# Mutational analysis of an antibody Fv against a cyanobacterial ferredoxin

The target is a 2Fe-2S ferredoxin from Cyanophyceae.

Target sequence: MQSNSGIKVLICCNRTCRKSGSSRIFEIFKTNPIPEVEVIKVGCLGECGNGPMVLILPEEIWYWQVQPDEVSMIIQKHLRGHSPIKTMLYPKFHHN

Starting Fv, numbered sequentially along each chain: VH: QVQLQESGPGLVKPSETLSLTCTVSGFSVSRADWHWVRQAPGKGLEWLGVITDSGNTHYNTPFTSRLTISVDTSKNQFSLKLSSVTAADTAVYYCAREYQLYLDHWGQGTLVTVSS VL: EIVLTQSPDFQSVTPKEKVTITCRASQSDVGPAHWYQQKPDQSPKLLIKHIYVLASGIPSRFSGSGSGTDFTLTINSLEAEDAATYYCQQLHGNPLTFGQGTKLEIK

Folding the sequences together gives this model.
Amino acid sequence: MQSNSGIKVLICCNRTCRKSGSSRIFEIFKTNPIPEVEVIKVGCLGECGNGPMVLILPEEIWYWQVQPDEVSMIIQKHLRGHSPIKTMLYPKFHHN
Amino acid sequence: QVQLQESGPGLVKPSETLSLTCTVSGFSVSRADWHWVRQAPGKGLEWLGVITDSGNTHYNTPFTSRLTISVDTSKNQFSLKLSSVTAADTAVYYCAREYQLYLDHWGQGTLVTVSS
Amino acid sequence: EIVLTQSPDFQSVTPKEKVTITCRASQSDVGPAHWYQQKPDQSPKLLIKHIYVLASGIPSRFSGSGSGTDFTLTINSLEAEDAATYYCQQLHGNPLTFGQGTKLEIK
Repeated sequence: MQSNSGIKVLICCNRTCRKSGSSRIFEIFKTNPIPEVEVIKVGCLGECGNGPMVLILPEEIWYWQVQPDEVSMIIQKHLRGHSPIKTMLYPKFHHN
Repeated sequence: QVQLQESGPGLVKPSETLSLTCTVSGFSVSRADWHWVRQAPGKGLEWLGVITDSGNTHYNTPFTSRLTISVDTSKNQFSLKLSSVTAADTAVYYCAREYQLYLDHWGQGTLVTVSS
Repeated sequence: EIVLTQSPDFQSVTPKEKVTITCRASQSDVGPAHWYQQKPDQSPKLLIKHIYVLASGIPSRFSGSGSGTDFTLTINSLEAEDAATYYCQQLHGNPLTFGQGTKLEIK
């Protein structure tokens, strides 16, 4: 099946994010593929001290300080269940 | 609806200080990062600097000694001062709002001419 | 500082043609590219955000792609009103940087 306009999961993989576990986060996404979801490395998603950052497109949902053990929640609840995890949202871009 | 509008003198003499104000309506100036961008006639876009929602400033390297960006929350404005101007500073000056690392709202731009 | 280099600098194009503009970053830690359209005597307007996502009100003939250091803006059937200068932009901490611009004109 070929995805032309599916979900994109952008993961920061700069040096600071890698030291905070973004490589493990990317690996977990890659080993748990979801149809119509593409996982993409980017250099930086924003402020260096707030990572690891994960951005879900086209929704523009930002997760911050993501730990490897939280990735399964993103996969199951958000990507499969269509319910963003409110407690993990980056508050700079997701608040009232 | 968020709107940005630049204001200030259109003509500035060499060696003087260029001073511009961006008036923000429909959104609190304290809740975003705000940028100044300029464009010399016939040239590309040049980033000048940013003031963050916490009041920190960052300036493009060529301007670090001449540029000051500030915010006035009581007037919902942010401002630019560029000292010691020359003809090379003649440009259209834009203010812009940053949202999620992109500039989603821009002012209409104001031409500032540096001429004796 | 991350330098963004666009290609081409200028292109004269016929309506209905497919146009591709590229943006290449000087460093691998570049942030996602965003694209702006600027028509003569107008402010820049956000066109594409986060590499792929069309800004509100932008026609579907525009699309974005890319990964790593290479980003592309595509216009899949150029219309006369698409004559403009196009800029890519990134923000990886500071400074924010723009590409040098690509001017499209209609034959």

No binding has been measured; all structures and outcomes described here are computed predictions.

## Light-chain loops L1 and L2

With light-chain V30Q + H50I + Y52D, predicted binding falls sharply. In the starting design, light-chain Val30 forms backbone hydrogen bonds with target Gly43 and Cys44. Light-chain His50 rests against target Leu55, Leu57, Glu60 and Trp62, and light-chain Tyr52 against target Lys8 and Ile40. The mutant cannot be placed reliably on the target. Removing the rings may cost important packing, but the mutations cannot be judged separately, and the start remains the working design.

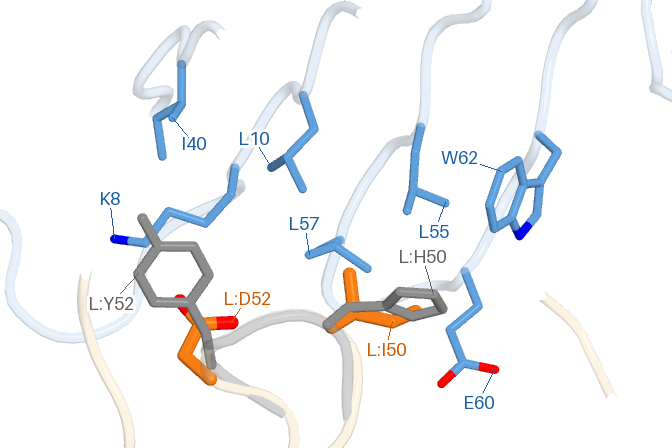
Light-chain H50I + Y52D, overlaid on the earlier pose near target Lys8, Ile40, Leu57 and Trp62, with old side chains gray, new ones orange and target residues blue. Dashes in these pictures mark polar contacts in a single prediction; a bond that most other predictions lack is treated as absent in the text.

For light-chain P32Y, the prediction is that binding holds steady. The proline lies against target Leu10 and Leu45, whereas tyrosine keeps only Leu45. Light-chain Gly31 and His92 gain hydrogen bonds to the backbone of target Cys44, while heavy-chain Gln100 loses its packing against target Glu60. These changes may offset one another, and proline is retained.

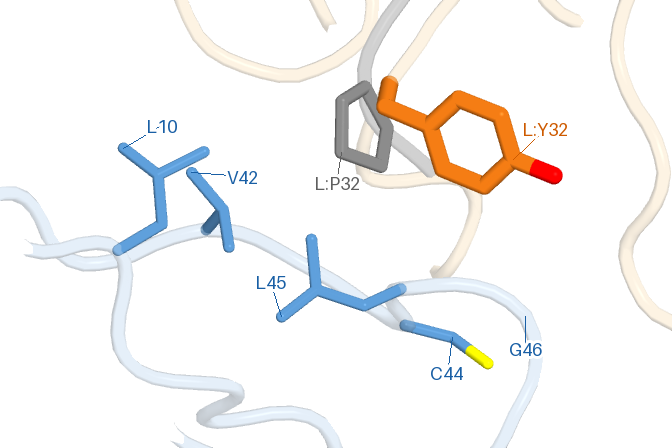
Light-chain P32Y with target Leu10, Cys44, Leu45 and Gly46.

## Heavy-chain loop H1 and light-chain loop L3

Relative to the working design, heavy-chain D33Y makes the modelled interaction stronger. Aspartate forms a salt bridge with target Lys92, and tyrosine instead packs against that lysine. Heavy-chain Leu101 also exchanges contact with target Trp62 for Glu47. Lysine has a long hydrocarbon stem, and covering it with a ring may be worth more than a charge pair that competes with water. The mutation is carried forward.

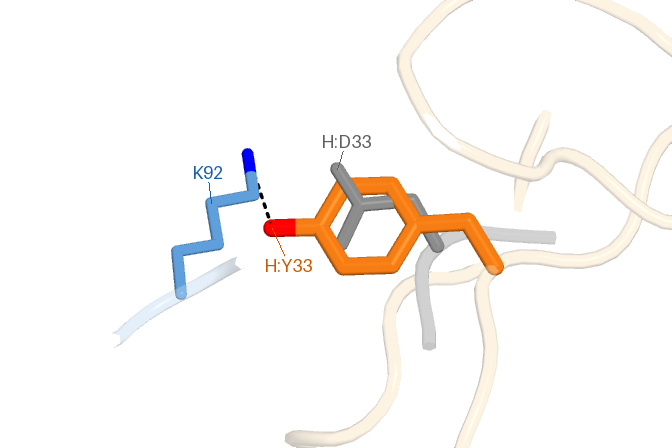
Heavy-chain D33Y with target Lys92.

Light-chain P95T is predicted to be roughly neutral. Neither residue makes a persistent target contact. Elsewhere, light-chain Val30 and His92 lose interactions with target Cys44, as does heavy-chain Gln100 with target Glu60, at no evident cost. The working design is unchanged.

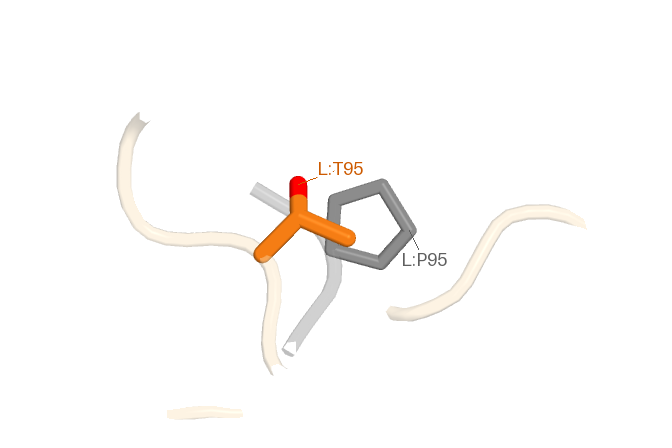
Light-chain P95T, with the old binder overlaid on the new pose and no target residue close enough to draw.

## Loops H3 and L2 around target Glu60

With heavy-chain Y102H, predicted binding drops steeply. Tyrosine hydrogen-bonds to target Glu60, but histidine finds no lasting partner, probably because it is too short to reach the carboxylate. Heavy-chain Gln100 and light-chain His50 also lose their packing against Glu60, and heavy-chain Leu101 loses target Glu47. The tyrosine therefore appears to help organize the surrounding contacts, and it is kept.

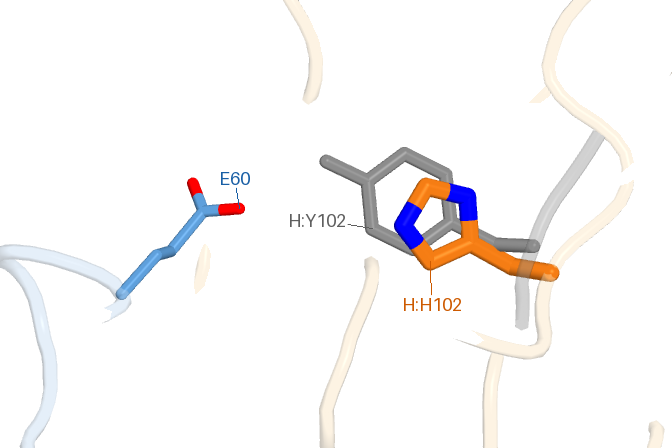
Heavy-chain Y102H with target Glu60.

For heavy-chain Q100N + light-chain K49H + light-chain I51Y, computed binding deteriorates greatly. In the working design, heavy-chain Gln100 lies against target Glu60, Trp62 and Phe93 and hydrogen-bonds to Trp62. Light-chain Lys49, a framework residue, forms a salt bridge with target Glu60, while light-chain Ile51 only grazes target Leu10 and Val42. No dependable complex emerges for this design, which is set aside. Shorter reach and loss of positive charge near Glu60 are plausible causes, although neither is isolated.

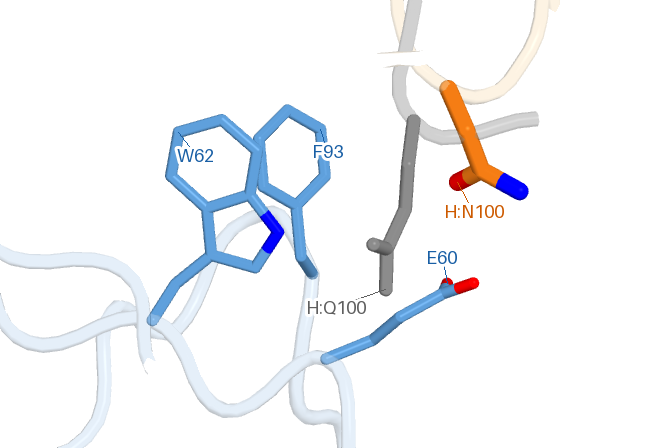
Heavy-chain Q100N with target Glu60, Trp62 and Phe93.

Compared with the working design, light-chain V53F weakens the predicted interaction. Valine contacts target Leu57 and Pro58, but phenylalanine retains only Pro58. Among other shifts, light-chain His50 loses target Glu60 and light-chain Tyr52 gains target Leu10. The ring may be too bulky to let the loop settle as before, so valine stays.

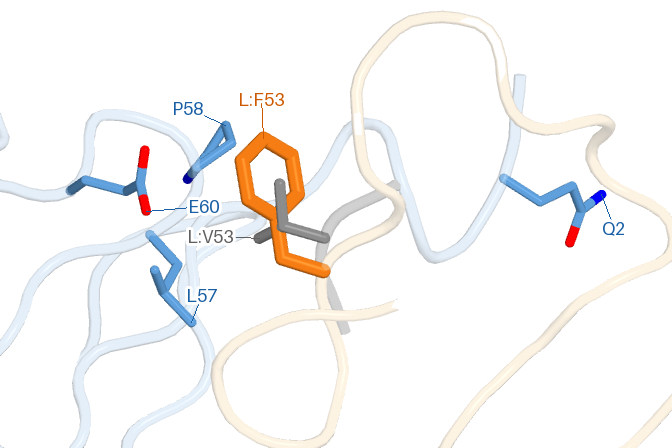
Light-chain V53F with target Leu57, Pro58 and Glu60.

Heavy-chain Q100K is expected to impair binding. Lysine still touches target Phe93 but gives up the packing against Glu60 and Trp62 and the hydrogen bond to Trp62. A positive charge near a glutamate is apparently no substitute for the fit of the glutamine amide, and the mutation is dropped.

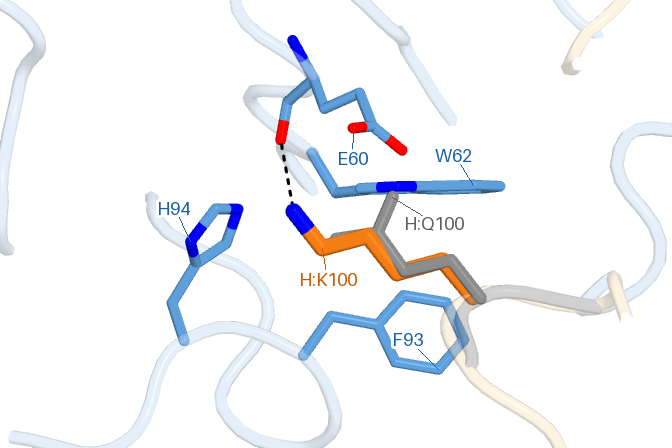
Heavy-chain Q100K with target Glu60, Trp62, Phe93 and His94.

## Loops L1, L3 and H3 around the target's Cys44 loop

Heavy-chain Y99S + light-chain G31P + light-chain H92L produces tighter predicted binding than the working design. Heavy-chain Tyr99 only brushes target Glu60, and serine makes no stable contact. Light-chain Pro31 extends the glycine's marginal contact with target Cys44 to Leu45 and Gly46. Light-chain His92 packs against target Cys44 and Cys48, whereas leucine merely skims Cys44 and Gly46, and light-chain Val30 loses its backbone bond to Cys44. These contacts do not explain the gain, although proline may stiffen its loop. The mutations are adopted together.

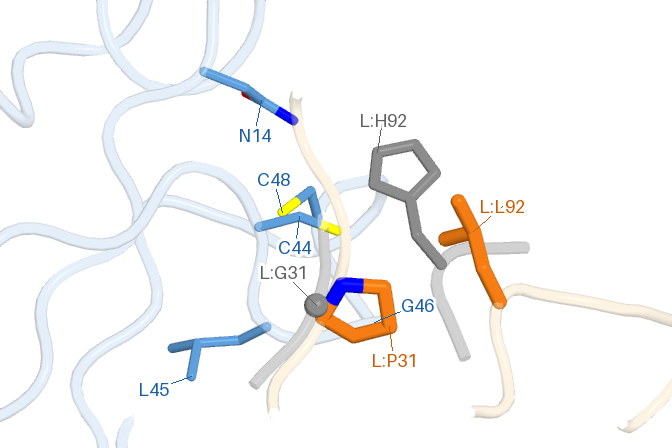
Light-chain G31P + H92L with target Cys44, Leu45, Gly46 and Cys48.

When light-chain P95T is introduced into this new working design, predicted binding rises. The position again has no persistent target contact with either residue, but heavy-chain Tyr102 now packs against target Glu60 in addition to hydrogen-bonding with it. The effect is presumably indirect and, given the earlier neutral result, may depend on the surrounding sequence. Threonine is carried forward.

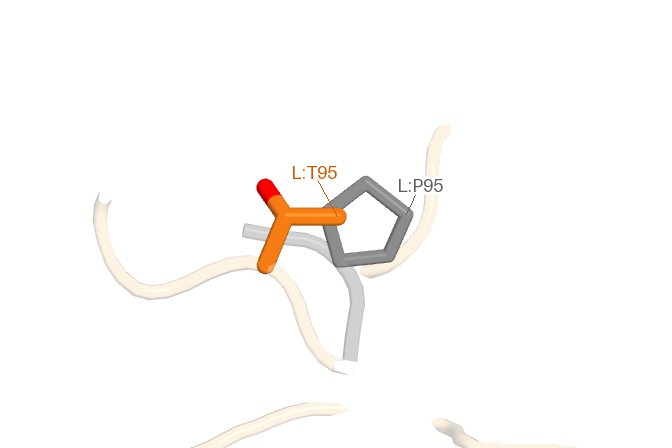
Light-chain P95T, with no target residue close enough to draw.

For heavy-chain L101Y + light-chain P31L + light-chain L92K, modelled binding deteriorates severely. Heavy-chain Tyr101 keeps the leucine's contacts with target Gly46, Glu47, Trp62 and Phe93 and adds a hydrogen bond to Glu47. Light-chain Leu31 reaches target Leu45 as well as Gly46, but light-chain Lys92 loses the contact with Gly46. Heavy-chain Gln100 also loses its hydrogen bond to the backbone of target Glu60, and light-chain Asp29 parts from target Asn14. The added contacts apparently fail to compensate, and the design is not kept.

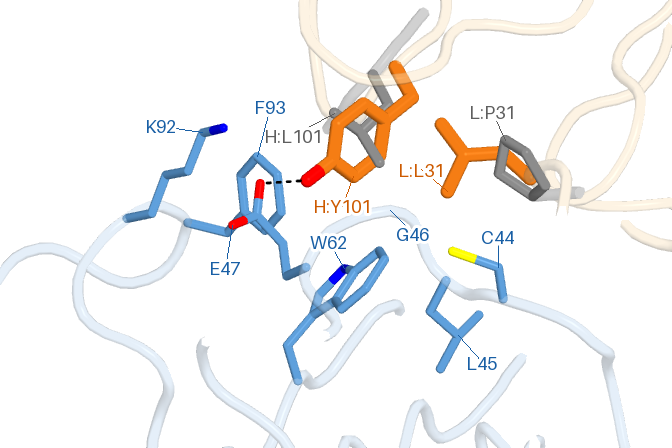
Heavy-chain L101Y + light-chain P31L with target Leu45, Gly46, Glu47, Trp62 and Phe93.

Relative to the working design, heavy-chain L101Y + light-chain V30T + light-chain L91A makes the computed interaction weaker. Heavy-chain Tyr101 preserves the leucine's packing and adds hydrogen bonds to target Glu47, Lys92 and the Gly46 backbone. Light-chain Thr30 keeps the backbone bond to target Cys44, which valine has regained in the working design. Light-chain Ala91 gives up a faint contact with target Gly46, and light-chain Leu92 loses its packing there. This design is also discarded. It shares both Tyr101 and the lost Gly46 packing with the previous one, so either could contribute.

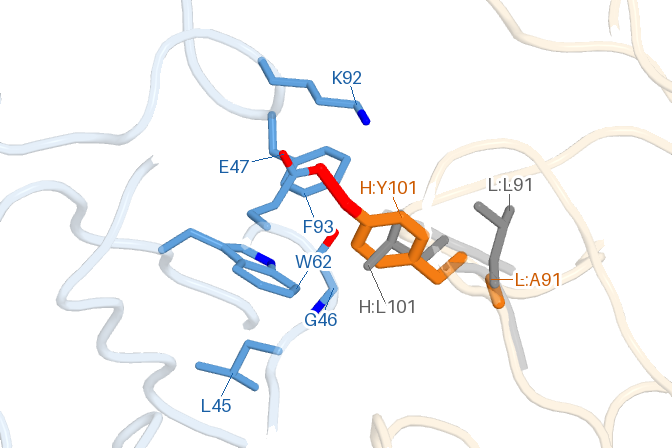
Heavy-chain L101Y + light-chain L91A with target Gly46, Glu47, Trp62, Lys92 and Phe93.

Light-chain L92V is expected to make little difference. Valine rests on target Gly46 just as leucine does, while light-chain Pro31 gains target Cys44 and light-chain Asp29 loses target Asn14. Either aliphatic side chain seems adequate against the glycine, and leucine remains.

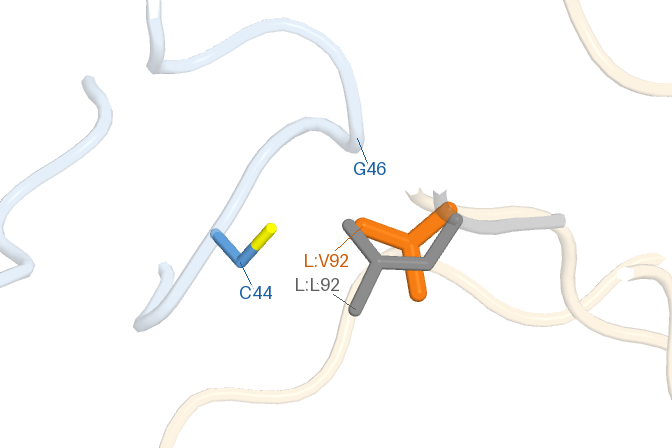
Light-chain L92V with target Cys44 and Gly46.

Light-chain V30A gives predicted binding about equivalent to that of the working design. The backbone bond to target Cys44 fades to a slight touch, and light-chain Asp29 again loses target Asn14. Neither interaction appears essential, but the mutation offers no advantage and is not adopted.

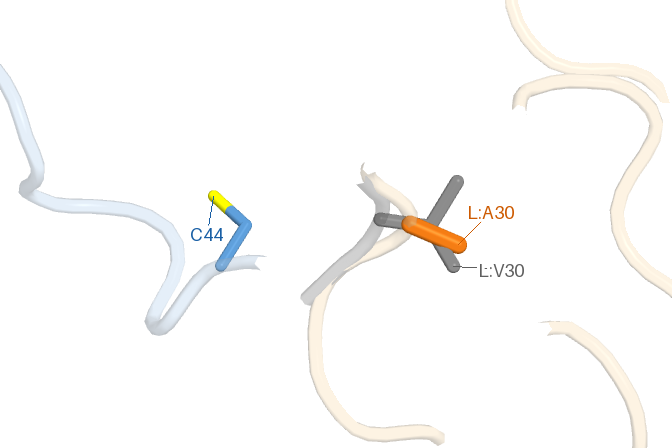
Light-chain V30A with target Cys44.

## The tip of heavy-chain loop H3

With heavy-chain Q100I + L101I + Y102F, predicted binding falls far below that of the working design. Beforehand, heavy-chain Gln100 hydrogen-bonds to target Trp62 and the Glu60 backbone, heavy-chain Leu101 lies against target Gly46, Glu47, Trp62 and Phe93, and heavy-chain Tyr102 hydrogen-bonds to Glu60. The mutant's placement is too uncertain to assign contacts. Loss of the amide and hydroxyl is a likely cause, although the altered branching at position 101 may also matter. The mutations are not retained.

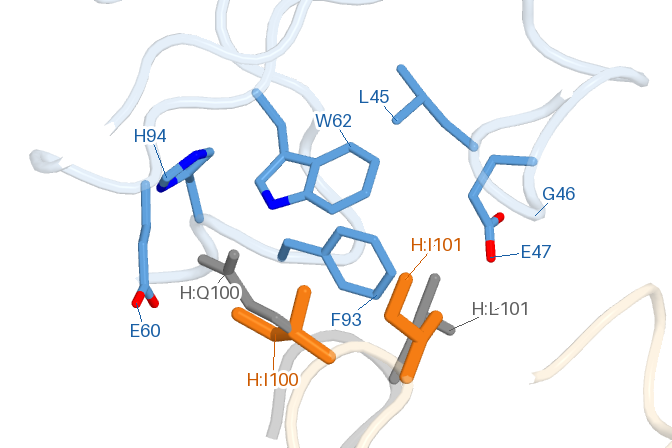
Heavy-chain Q100I + L101I with target Gly46, Glu47, Glu60, Trp62 and Phe93.

## The interface as a whole

The best design carries heavy-chain D33Y + Y99S and light-chain G31P + H92L + P95T. Its interface is modelled with confidence, and its predicted binding is far better than that of the start.

Final sequence: VH: QVQLQESGPGLVKPSETLSLTCTVSGFSVSRAYWHWVRQAPGKGLEWLGVITDSGNTHYNTPFTSRLTISVDTSKNQFSLKLSSVTAADTAVYYCARESQLYLDHWGQGTLVTVSS VL: EIVLTQSPDFQSVTPKEKVTITCRASQSDVPPAHWYQQKPDQSPKLLIKHIYVLASGIPSRFSGSGSGTDFTLTINSLEAEDAATYYCQQLLGNTLTFGQGTKLEIK

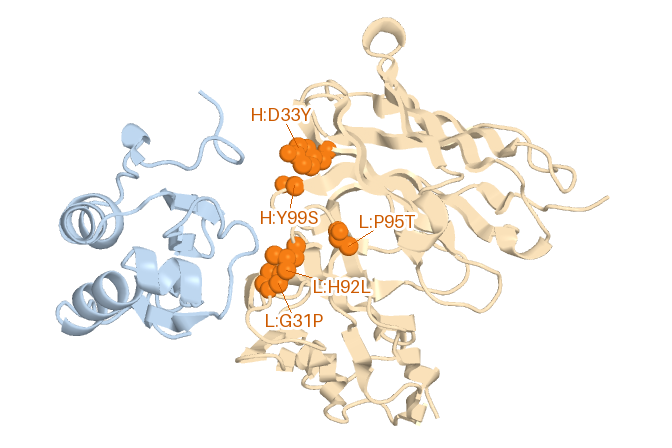
The final complex, with the target pale blue, the binder pale orange and side chains that differ from the start as orange spheres.

The predictions favor precisely placed polar groups around target Glu60 and Trp62. Single mutations support tyrosine over histidine at heavy-chain 102 and glutamine over lysine at heavy-chain 100. Light-chain Lys49 and His50 also engage Glu60, and light-chain Tyr52 covers target Lys8 and Ile40; these seem worth preserving, although the evidence comes from combined mutations.

Around this center, the favored side chains are tyrosine at heavy-chain 33 against target Lys92, a compact valine at light-chain 53 against target Leu57 and Pro58, and nonpolar residues over target Gly46: heavy-chain Leu101, light-chain Pro31, and leucine or valine at light-chain 92. In that setting, threonine is preferred at light-chain 95 despite lying off the interface. The predictions argue against a wholly hydrophobic H3 tip, a bulky ring at light-chain 53, and the assumption that extra hydrogen bonds alone improve a design.